# Side-chain replacements in a minibinder against TetR

The target was the regulatory protein TetR from *Gordonia*.

Target sequence: MIRCAADLIARDGVAGTSIGDVLAAAGAARGSVYYYFPGGRSELMAEAVRHAGEEFGAELNRARRLPVVRAIGAIAAIWRSRLLVTDFAAGCPIAAGAQARGSDPEAAAAAEEVFLQWNHLLSARLREEDFDDRRAEELADSILSGIEGAVVLCRARRSVEPLDGMVAHLRELAGRRTASPSADRERPEASDDFGGDRAGDPSLG

Starting binder sequence: DDDDEELEAEAEEIDAGLSDEEKARKRKILKEVFDDNWKQYKKQDDALGLGGDDDEELEKELKKLMKRAPNFHRKLL

Here is the predicted structure of the unmutated complex.
Amino acid sequence: MIRCAADLIARDGVAGTSIGDVLAAAGAARGSVYYYFPGGRSELMAEAVRHAGEEFGAELNRARRLPVVRAIGAIAAIWRSRLLVTDFAAGCPIAAGAQARGSDPEAAAAAEEVFLQWNHLLSARLREEDFDDRRAEELADSILSGIEGAVVLCRARRSVEPLDGMVAHLRELAGRRTASPSADRERPEASDDFGGDRAGDPSLG
Amino acid sequence: DDDDEELEAEAEEIDAGLSDEEKARKRKILKEVFDDNWKQYKKQDDALGLGGDDDEELEKELKKLMKRAPNFHRKLL
């Protein structure tokens, strides 16, 4: 039931998702929504957004094992696959939840939680690659907003070109930042004991 | 490994409701989409000067991501 709701939300939005279509897709009886979700439709939609967020979050975590320039391409491949397989009918269910704050505030709150978690994961990964805090936050925002915005254009145009172009730009941008040296990495002089750093070799500090 | 077992369990649950014809159609579509994804990813990777020595590892990572896609594609059929 939750996965079917998430799929329909990704296609039609939260407000455009019929409970009847969710029940039919899941092979469930009409009364079963309140049986499994005592909060009714609002709970079902919020849990669907949250569940989709967990699934994409797991894929985001897997892609983080790669260098960030390659991880951006791998993350984009998830959305590129989804667009192609659905003939551009499905977008991001989390973005759909975020756009539903007026009609479905619980779904929007779930989407907020998911996007905050995704931003945290990306920013943390970028800091591990020696981006400073400000630049890590800026690039994490650029990756998420760029891909989400490109998916909207892909759906509108029925073409992956907006996504392919955005990904090439984001990978190039991350590559220029990755090429900038971390100032501390191998500066023997600068690490000359500003108060007991933990360098292995004194020259690396 | 744990991720792979979890993905396989989810794919089997989805496929349990599919006929042999539906499974074959789904497999064909996923293969076509993977080939197109790999072509584009490799093209961009080469343009950035990154390809070559680790292509097999990159292809494996993309295949793992595509295996998760069955949860989003069950309505193709």
């Amino acid at each position: 039931m939750i996965r079917c709701a998430a799929d329909l939300i990704a296609r039609d939005g939260v407000a455009g998702t019929s409970i009847g279509d969710v029940l039919a897709a899941a092979g469930a009886a009409r009364g079963s929504v309140y049986y499994y979700f005592p909060g009714g439709r609002s709970e079902l939609m919020a849990e669907a957004v949250r569940h989709a967020g967990e699934e994409f979050g797991a894929e985001l975590n897997r892609a983080r094992r790669l260098p960030v320039v390659r991880a951006i391409g791998a993350i984009a491949a998830i959305w590129r696959s989804r667009l192609l397989v659905t003939d551009f009918a499905a977008g991001c269910p989390i973005a759909a939840g975020a756009q539903a704050r007026g009609s479905d505030p619980e779904a929007a709150a779930a989407a907020e939680e998911v996007f905050l978690q995704w931003n945290h994961l990306l920013s943390a990964r970028l800091r591990e690659e020696d981006f400073d805090d400000r630049r890590a936050e800026e690039l994490a925002d650029s990756i998420l907003s760029g891909i989400e915005g490109a998916v909207v254009l892909c759906r509108a145009r029925r073409s992956v070109e907006p996504l392919d172009g955005m990904v090439a730009h984001l990978r190039e941008l991350a590559g220029r930042r990755t090429a900038s040296p971390s100032a501390d990495r191998e500066r023997p002089e600068a690490s000359d004991d500003f108060g007991g750093d933990r360098a292995g070799d004194p020259s690396l500090g | 490994d744990d991720d792979d077992e979890e993905l396989e369990a989810e794919a089997e649950e989805i496929d349990a409701g599919l006929s042999d014809e539906e499974k074959a159609r789904k497999r064909k579509i996923l293969k076509e989409v993977f080939d197109d994804n790999w072509k584009q990813y490799k093209k961009q990777d080469d343009a950035l000067g990154l390809g070559g020595d680790d292509d097999e590892e990159l292809e494996k990572e993309l295949k793992k991501l595509m295996k998760r896609a069955p949860n989003f594609h069950r309505k193709l059929l």

All structures and outcomes described here were predicted computationally, and none was verified by experiment.

## Variant 1

The replacements p.Asp36Glu/p.Gln44Ile/p.Leu76Val ranked worse than the starting design, which remained the incumbent. In binder helix 2, the longer Glu36 kept its charge but lost the salt bridge to target Arg80. Ile44 lay against target Ala168 and Arg171 but, having no polar group, could not reproduce glutamine's hydrogen bond to the backbone of target Asp164. Val76, in helix 3, still touched target Val85.

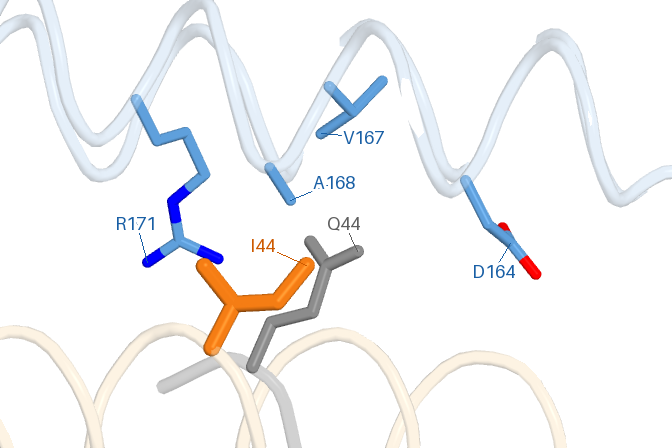
Binder p.Gln44Ile is shown with the old side chain gray, the new one orange, and target Asp164, Ala168 and Arg171 blue. Here and below, any dashes link polar atoms that lie close in one sampled model; the text goes by what most predictions agree on, which may be fewer bonds.

## Variant 2

With p.Val33Ile/p.Gln40Val/p.Tyr41Phe, the modelled interface improved, and this variant became the incumbent. In helix 2, Ile33 presented a larger hydrophobic surface to target Ser81, Leu84 and Val85, while Val40 largely withdrew from target Arg80 and Asp164. Phe41 lost tyrosine's hydrogen bond to the target Arg70 backbone, but rested on Arg70 and Gly73 and formed a backbone hydrogen bond with target Arg171. Better nonpolar packing may explain the joint gain.

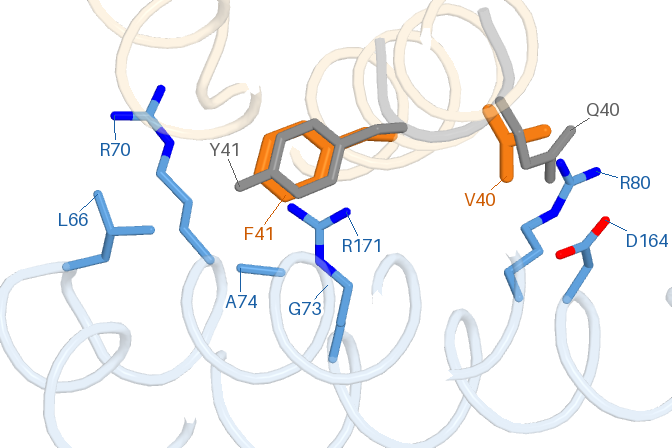
Binder p.Tyr41Phe/p.Gln40Val appears beside target Arg70, Gly73, Arg80, Asp164 and Arg171.

## Variant 3

The combination p.Ile33Asn/p.Asn37Trp/p.Asp45Asn ranked far worse than the incumbent. Asn33 gained hydrogen bonds to target Arg80 and Ser81 but left Val85, and bulky Trp37 lost the hydrogen bond to target Ser81. Neutral Asn45 exchanged salt bridges with target Arg70 and Arg171 for a hydrogen bond to the latter. The binder shifted, suggesting that helix 2 no longer matched this surface.

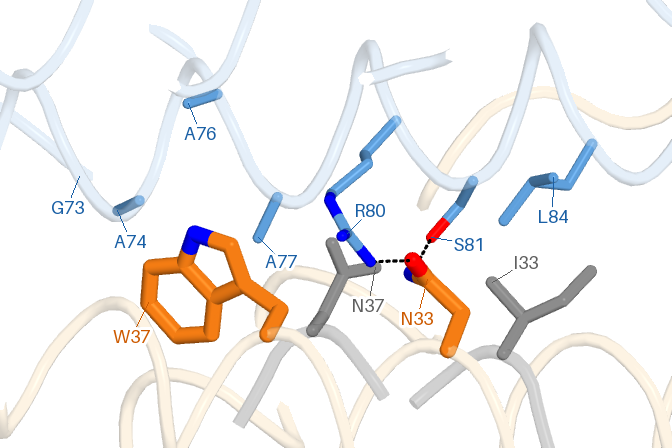
Binder p.Asn37Trp/p.Ile33Asn is drawn with target Ala77, Arg80, Ser81 and Leu84.

## Variant 4

The modelled interface deteriorated sharply with p.Asp45Tyr/p.Leu58Asp/p.His73Ala. The binder could not be placed reliably, so its new contacts were unknown. In the incumbent, Asp45 had paired with target Arg70 and Arg171, Leu58 had touched target Arg70, and His73 had met target Val85. Losing the salt bridges or charging a hydrophobic position could have contributed.

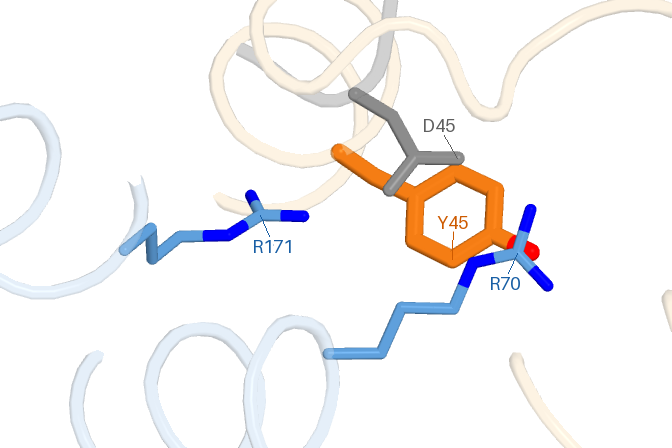
Binder p.Asp45Tyr is overlaid on the incumbent's pose beside target Arg70 and Arg171.

## Variant 5

Introducing p.Leu7Ile/p.Glu10Ala/p.His73Ala gave a better-ranked design, which was carried forward. Positions 7 and 10, in binder helix 1, made no persistent target contact before or after. In helix 3, His73 had reached only target Val85, whereas Ala73 settled against Ser81, Arg82 and Val85. A small side chain plausibly let the helix sit closer, although its effect was not isolated and it had not rescued variant 4.

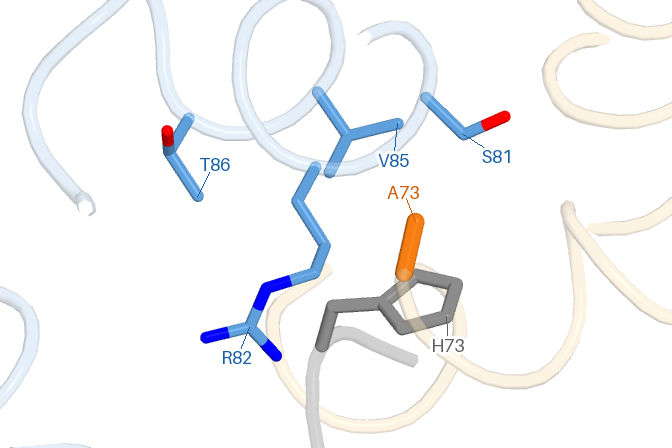
Binder p.His73Ala is shown among target Ser81, Arg82, Val85 and Thr86.

## Variant 6

The variant p.Leu30Phe/p.Ile33Tyr/p.Leu48Trp ranked far worse, and no dependable arrangement of the complex emerged. Previously, binder Leu30 had grazed target Val85, Ile33 had covered that same patch, and Leu48 had lain against target Arg171 and Glu172. The aromatic rings may have been too large for this face of helix 2.

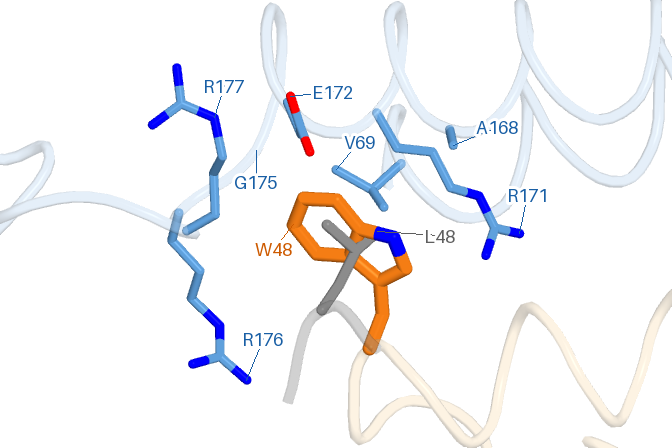
Binder p.Leu48Trp appears with target Val69, Ala168, Arg171 and Glu172.

## Variant 7

After p.Trp38Phe/p.Ala73Gln/p.Lys75Pro, the modelled interface deteriorated. Gln73 lost alanine's contacts with target Ser81, Arg82 and Val85, Pro75 lost lysine's salt bridge to target Glu55, and the binder moved. Proline lacks a backbone amide hydrogen and may also have disturbed the end of helix 3. Neither residue at binder position 38 engaged the target consistently.

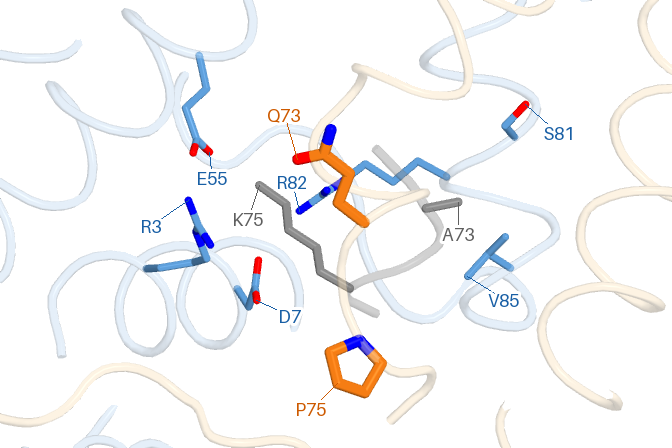
Binder p.Lys75Pro/p.Ala73Gln is drawn with target Arg3, Glu55, Ser81, Arg82 and Val85.

## Variant 8

The replacements p.Asp36Asn/p.Phe72Glu/p.Lys75Ala ranked far worse. Binder Phe72 had lain among target Glu55, Phe56, Glu59 and Ile78, a partly acidic site likely to repel a carboxylate. In the shifted complex, Glu72 sat instead by target Thr86 and the similarly charged Asp7. Asn36 reduced the salt bridge with target Arg80 to a hydrogen bond, and Ala75 lost the one with target Glu55.

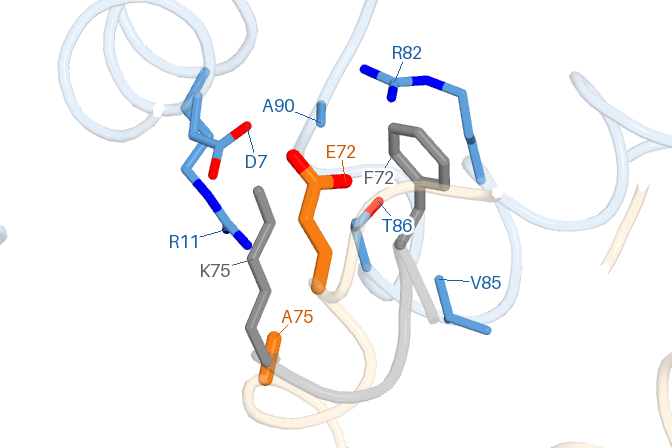
Binder p.Phe72Glu/p.Lys75Ala is shown near target Asp7, Arg11 and Thr86, with the old binder overlaid on the new pose.

## Variant 9

With p.Asp54Glu/p.Glu61Asp/p.Phe72Asn, the ranking was essentially unchanged, and the incumbent was retained. Asn72 traded aromatic packing for a hydrogen bond to target Glu59, and the shorter Asp61 lost a salt bridge to target Arg65. Glu54, in the binder loop, gained one with target Arg70, which may have offset those losses.

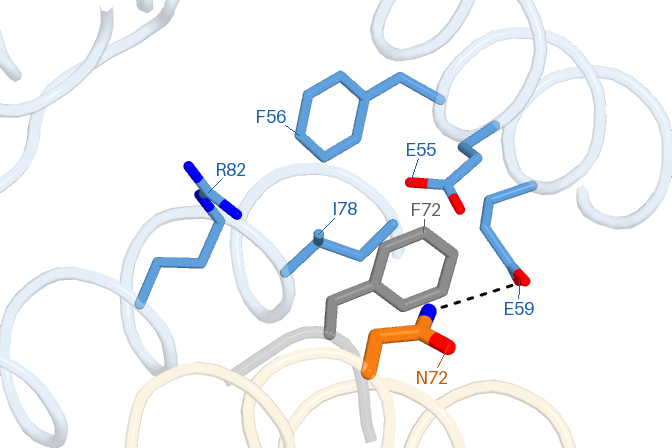
Binder p.Phe72Asn appears among target Glu55, Phe56, Glu59, Ile78 and Arg82.

## Variant 10

The modelled interface deteriorated under p.Val40Met/p.Arg68Asp/p.Leu76Phe. Met40 added contact with target Asp164, and Phe76 reached target Ala90 while leaving Arg82. Asp68 scarcely met target Glu59 and Arg62, against which arginine had rested. Binder Phe41, Leu62 and Leu65 also lost some packing, so the added bulk may have come at the expense of fit elsewhere.

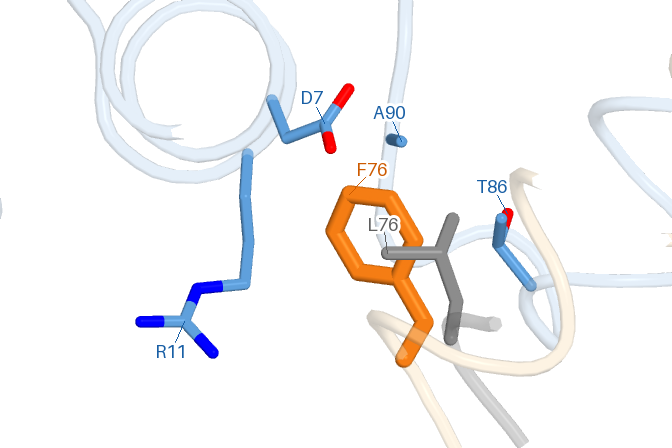
Binder p.Leu76Phe is drawn near target Asp7, Arg11, Thr86 and Ala90, with the old binder overlaid on the new pose.

## Variant 11

The combination p.Trp38Phe/p.Leu48Arg/p.Met66Phe improved the modelled interface and became the incumbent. Where Leu48 had only leaned on target Arg171 and Glu172, Arg48 formed a salt bridge with Glu172 and touched Ala168. In helix 3, Phe66 extended methionine's contact with target Ala74 to Gly73 and Ala77, small residues that leave room for a ring. Either change could have driven the gain, while Phe38 still had no steady target partner.

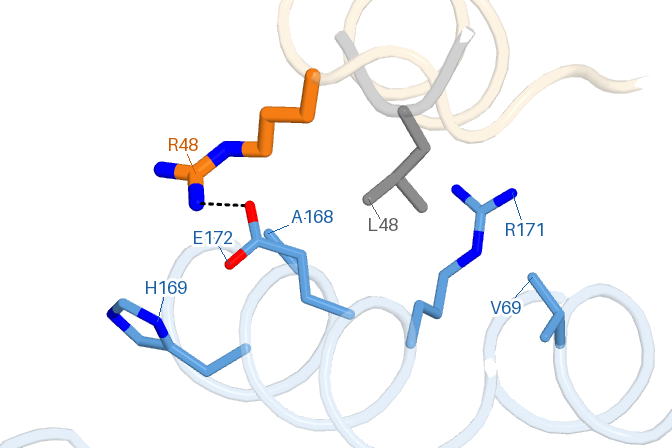
Binder p.Leu48Arg is shown beside target Ala168, Arg171 and Glu172.

## Variant 12

Introducing p.Ile33Phe/p.Gln44Arg/p.Leu77Pro made the design rank far worse and left its placement uncertain. Binder Ile33 and the terminal Leu77 had both touched target Val85, while Gln44 had hydrogen-bonded to target Asp164 and Arg171. Crowding by Phe33, or repulsion between Arg44 and target Arg171, offered possible explanations.

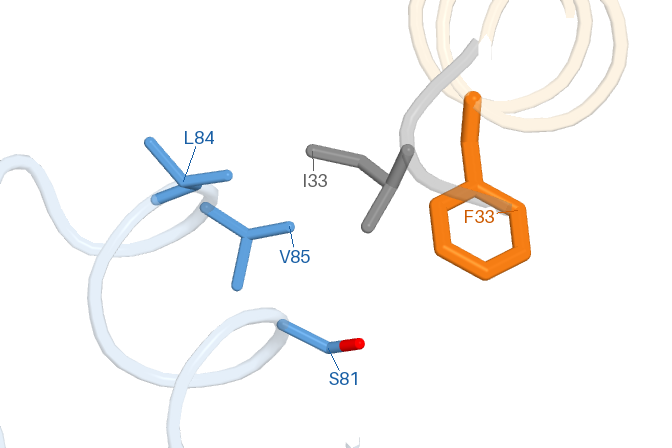
Binder p.Ile33Phe is overlaid on the incumbent's pose beside target Ser81, Leu84 and Val85.

## Variant 13

With p.Asp36Ser/p.Gly51Ala/p.Lys75Pro, the modelled interface deteriorated greatly. Ser36 offered target Arg80 a hydrogen bond but no complementary charge. Ala51 lost the loop's backbone hydrogen bond to target Arg70, perhaps because that geometry depended on glycine's flexibility. Pro75 touched target Thr86, whereas lysine had lain against target Arg3.

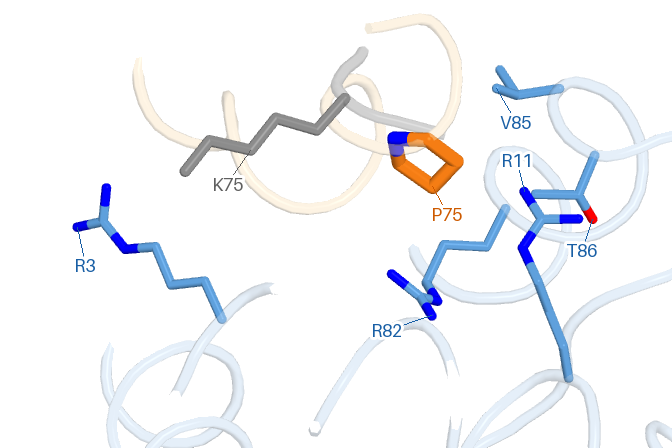
Binder p.Lys75Pro appears with target Arg3, Val85 and Thr86.

## Variant 14

The variant p.Ile33Val/p.Arg48Leu/p.Lys75Pro ranked far worse. Restoring the starting Val33 exchanged contact with target Val85 for Leu84, and restoring Leu48 removed the salt bridge to target Glu172. Pro75 lay against target Val85 and Thr86, away from Arg3. The cost of the reversions could not be separated from that of the proline.

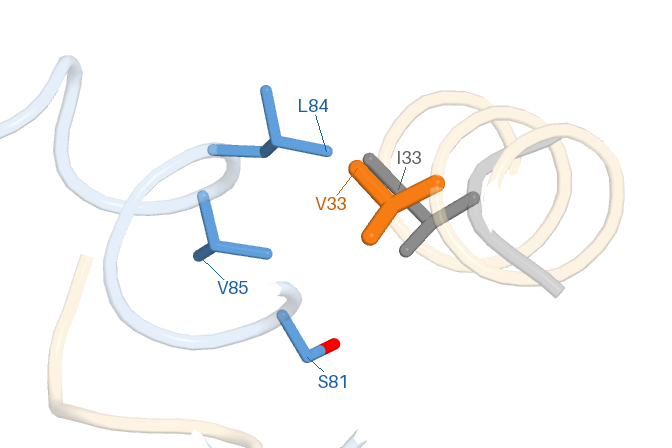
Binder p.Ile33Val is drawn against target Ser81, Leu84 and Val85.

## Variant 15

The replacements p.Leu50Arg/p.Ala73Met/p.Lys75Tyr caused a large deterioration in the modelled interface. Arg50, in the loop, lost leucine's packing against target Arg171 and Glu172, and nearby binder Arg48 lost its salt bridge. Met73, like glutamine earlier, failed to keep alanine's contacts, consistent with limited space there. Tyr75 met target Thr86 instead of Arg3.

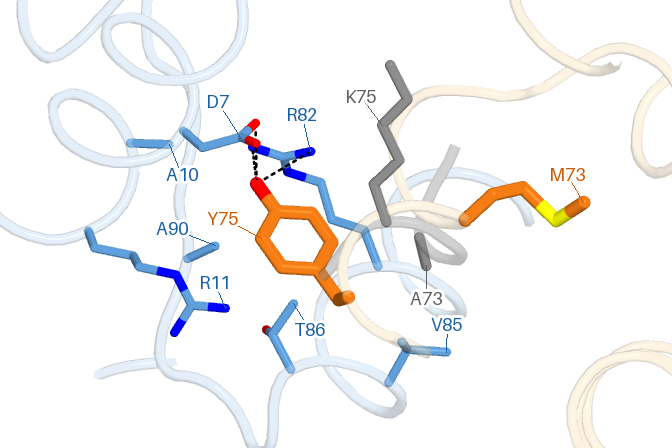
Binder p.Lys75Tyr/p.Ala73Met is shown with target Arg82, Val85 and Thr86.

## Variant 16

Combining p.Asp36Leu/p.Gln44Lys/p.Lys75Arg produced a far worse ranking, without a trustworthy model of the complex. Leu36 could not have preserved aspartate's salt bridge to target Arg80. In the incumbent's geometry, Lys44 would have brought positive charge near target Arg171, while Arg75 would have kept it near target Arg3.

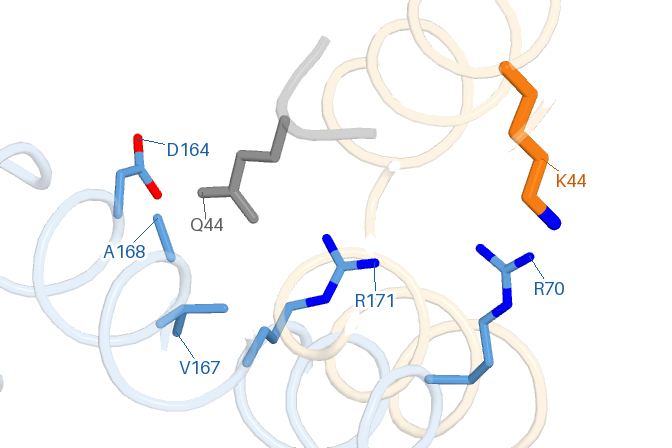
Binder p.Gln44Lys is overlaid on the incumbent's pose beside target Asp164, Ala168 and Arg171.

## Variant 17

After p.Asp36Ser/p.Asn37Ala/p.Asp53Glu, the modelled interface deteriorated severely, and the binder's position was unresolved. Asp36 had paired with target Arg80, and Asn37 had hydrogen-bonded to target Arg80 and Ser81. Dismantling this polar network probably mattered more than altering loop residue Asp53, which had only brushed target Arg70.

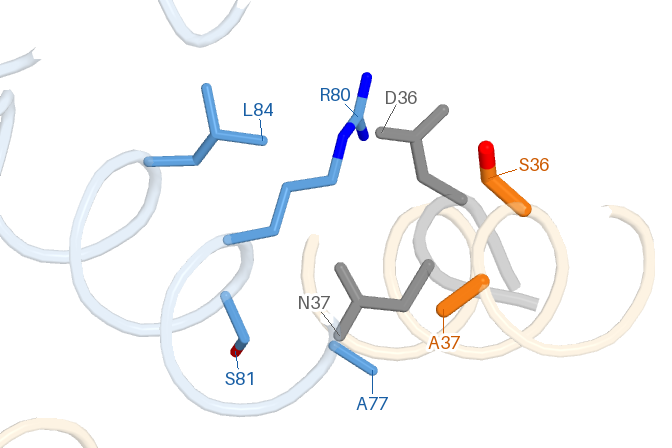
Binder p.Asn37Ala/p.Asp36Ser is overlaid on the incumbent-facing target residues Ala77, Arg80, Ser81 and Leu84.

## The final design and the target's preferences

Variant 11 was the best design overall, ranking far better than the start with a confidently predicted interface. It accumulated the replacements of variants 2, 5 and 11.

Final binder sequence: DDDDEEIEAAAEEIDAGLSDEEKARKRKILKEIFDDNFKVFKKQDDARGLGGDDDEELEKELKKLFKRAPNFARKLL

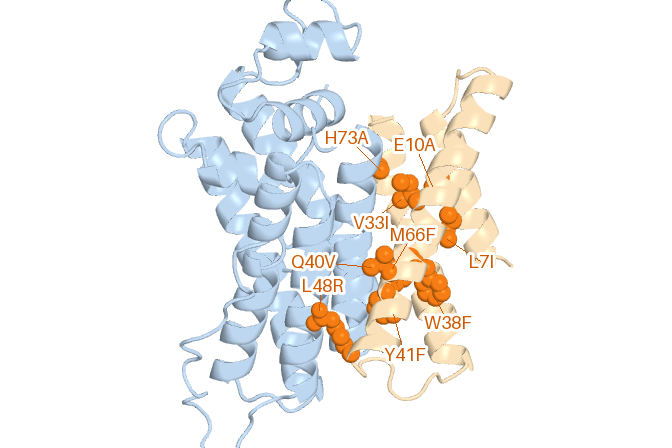
The final complex is shown with the target pale blue, the binder pale orange, and side chains differing from the start as orange spheres.

Because replacements were always made together, preferences at single positions remained inferences. Along binder helix 2, the predictions favored complementary polar groups: Asp36 and Asn37 at target Arg80 and Ser81, neutral Gln44 at target Asp164 and Arg171, Asp45 at target Arg70 and Arg171, and Arg48 at target Glu172.

For packing, they favored medium-sized Ile33 and small Ala73 beside target Ser81 and Val85, aromatic Phe41 and Phe66 over target Gly73, and a loop retaining Leu50 and Gly51. Binder Leu58, Leu62 and Leu65 gathered around target Leu66. Binder Phe72 packed broadly, although asparagine was tolerated there in one combination.

The predictions disfavored variants that replaced binder Asp36, Asp45 or Lys75, placed aromatic rings at position 33, put positive charge at 44, lengthened the side chain at 73, or introduced proline near the end of helix 3.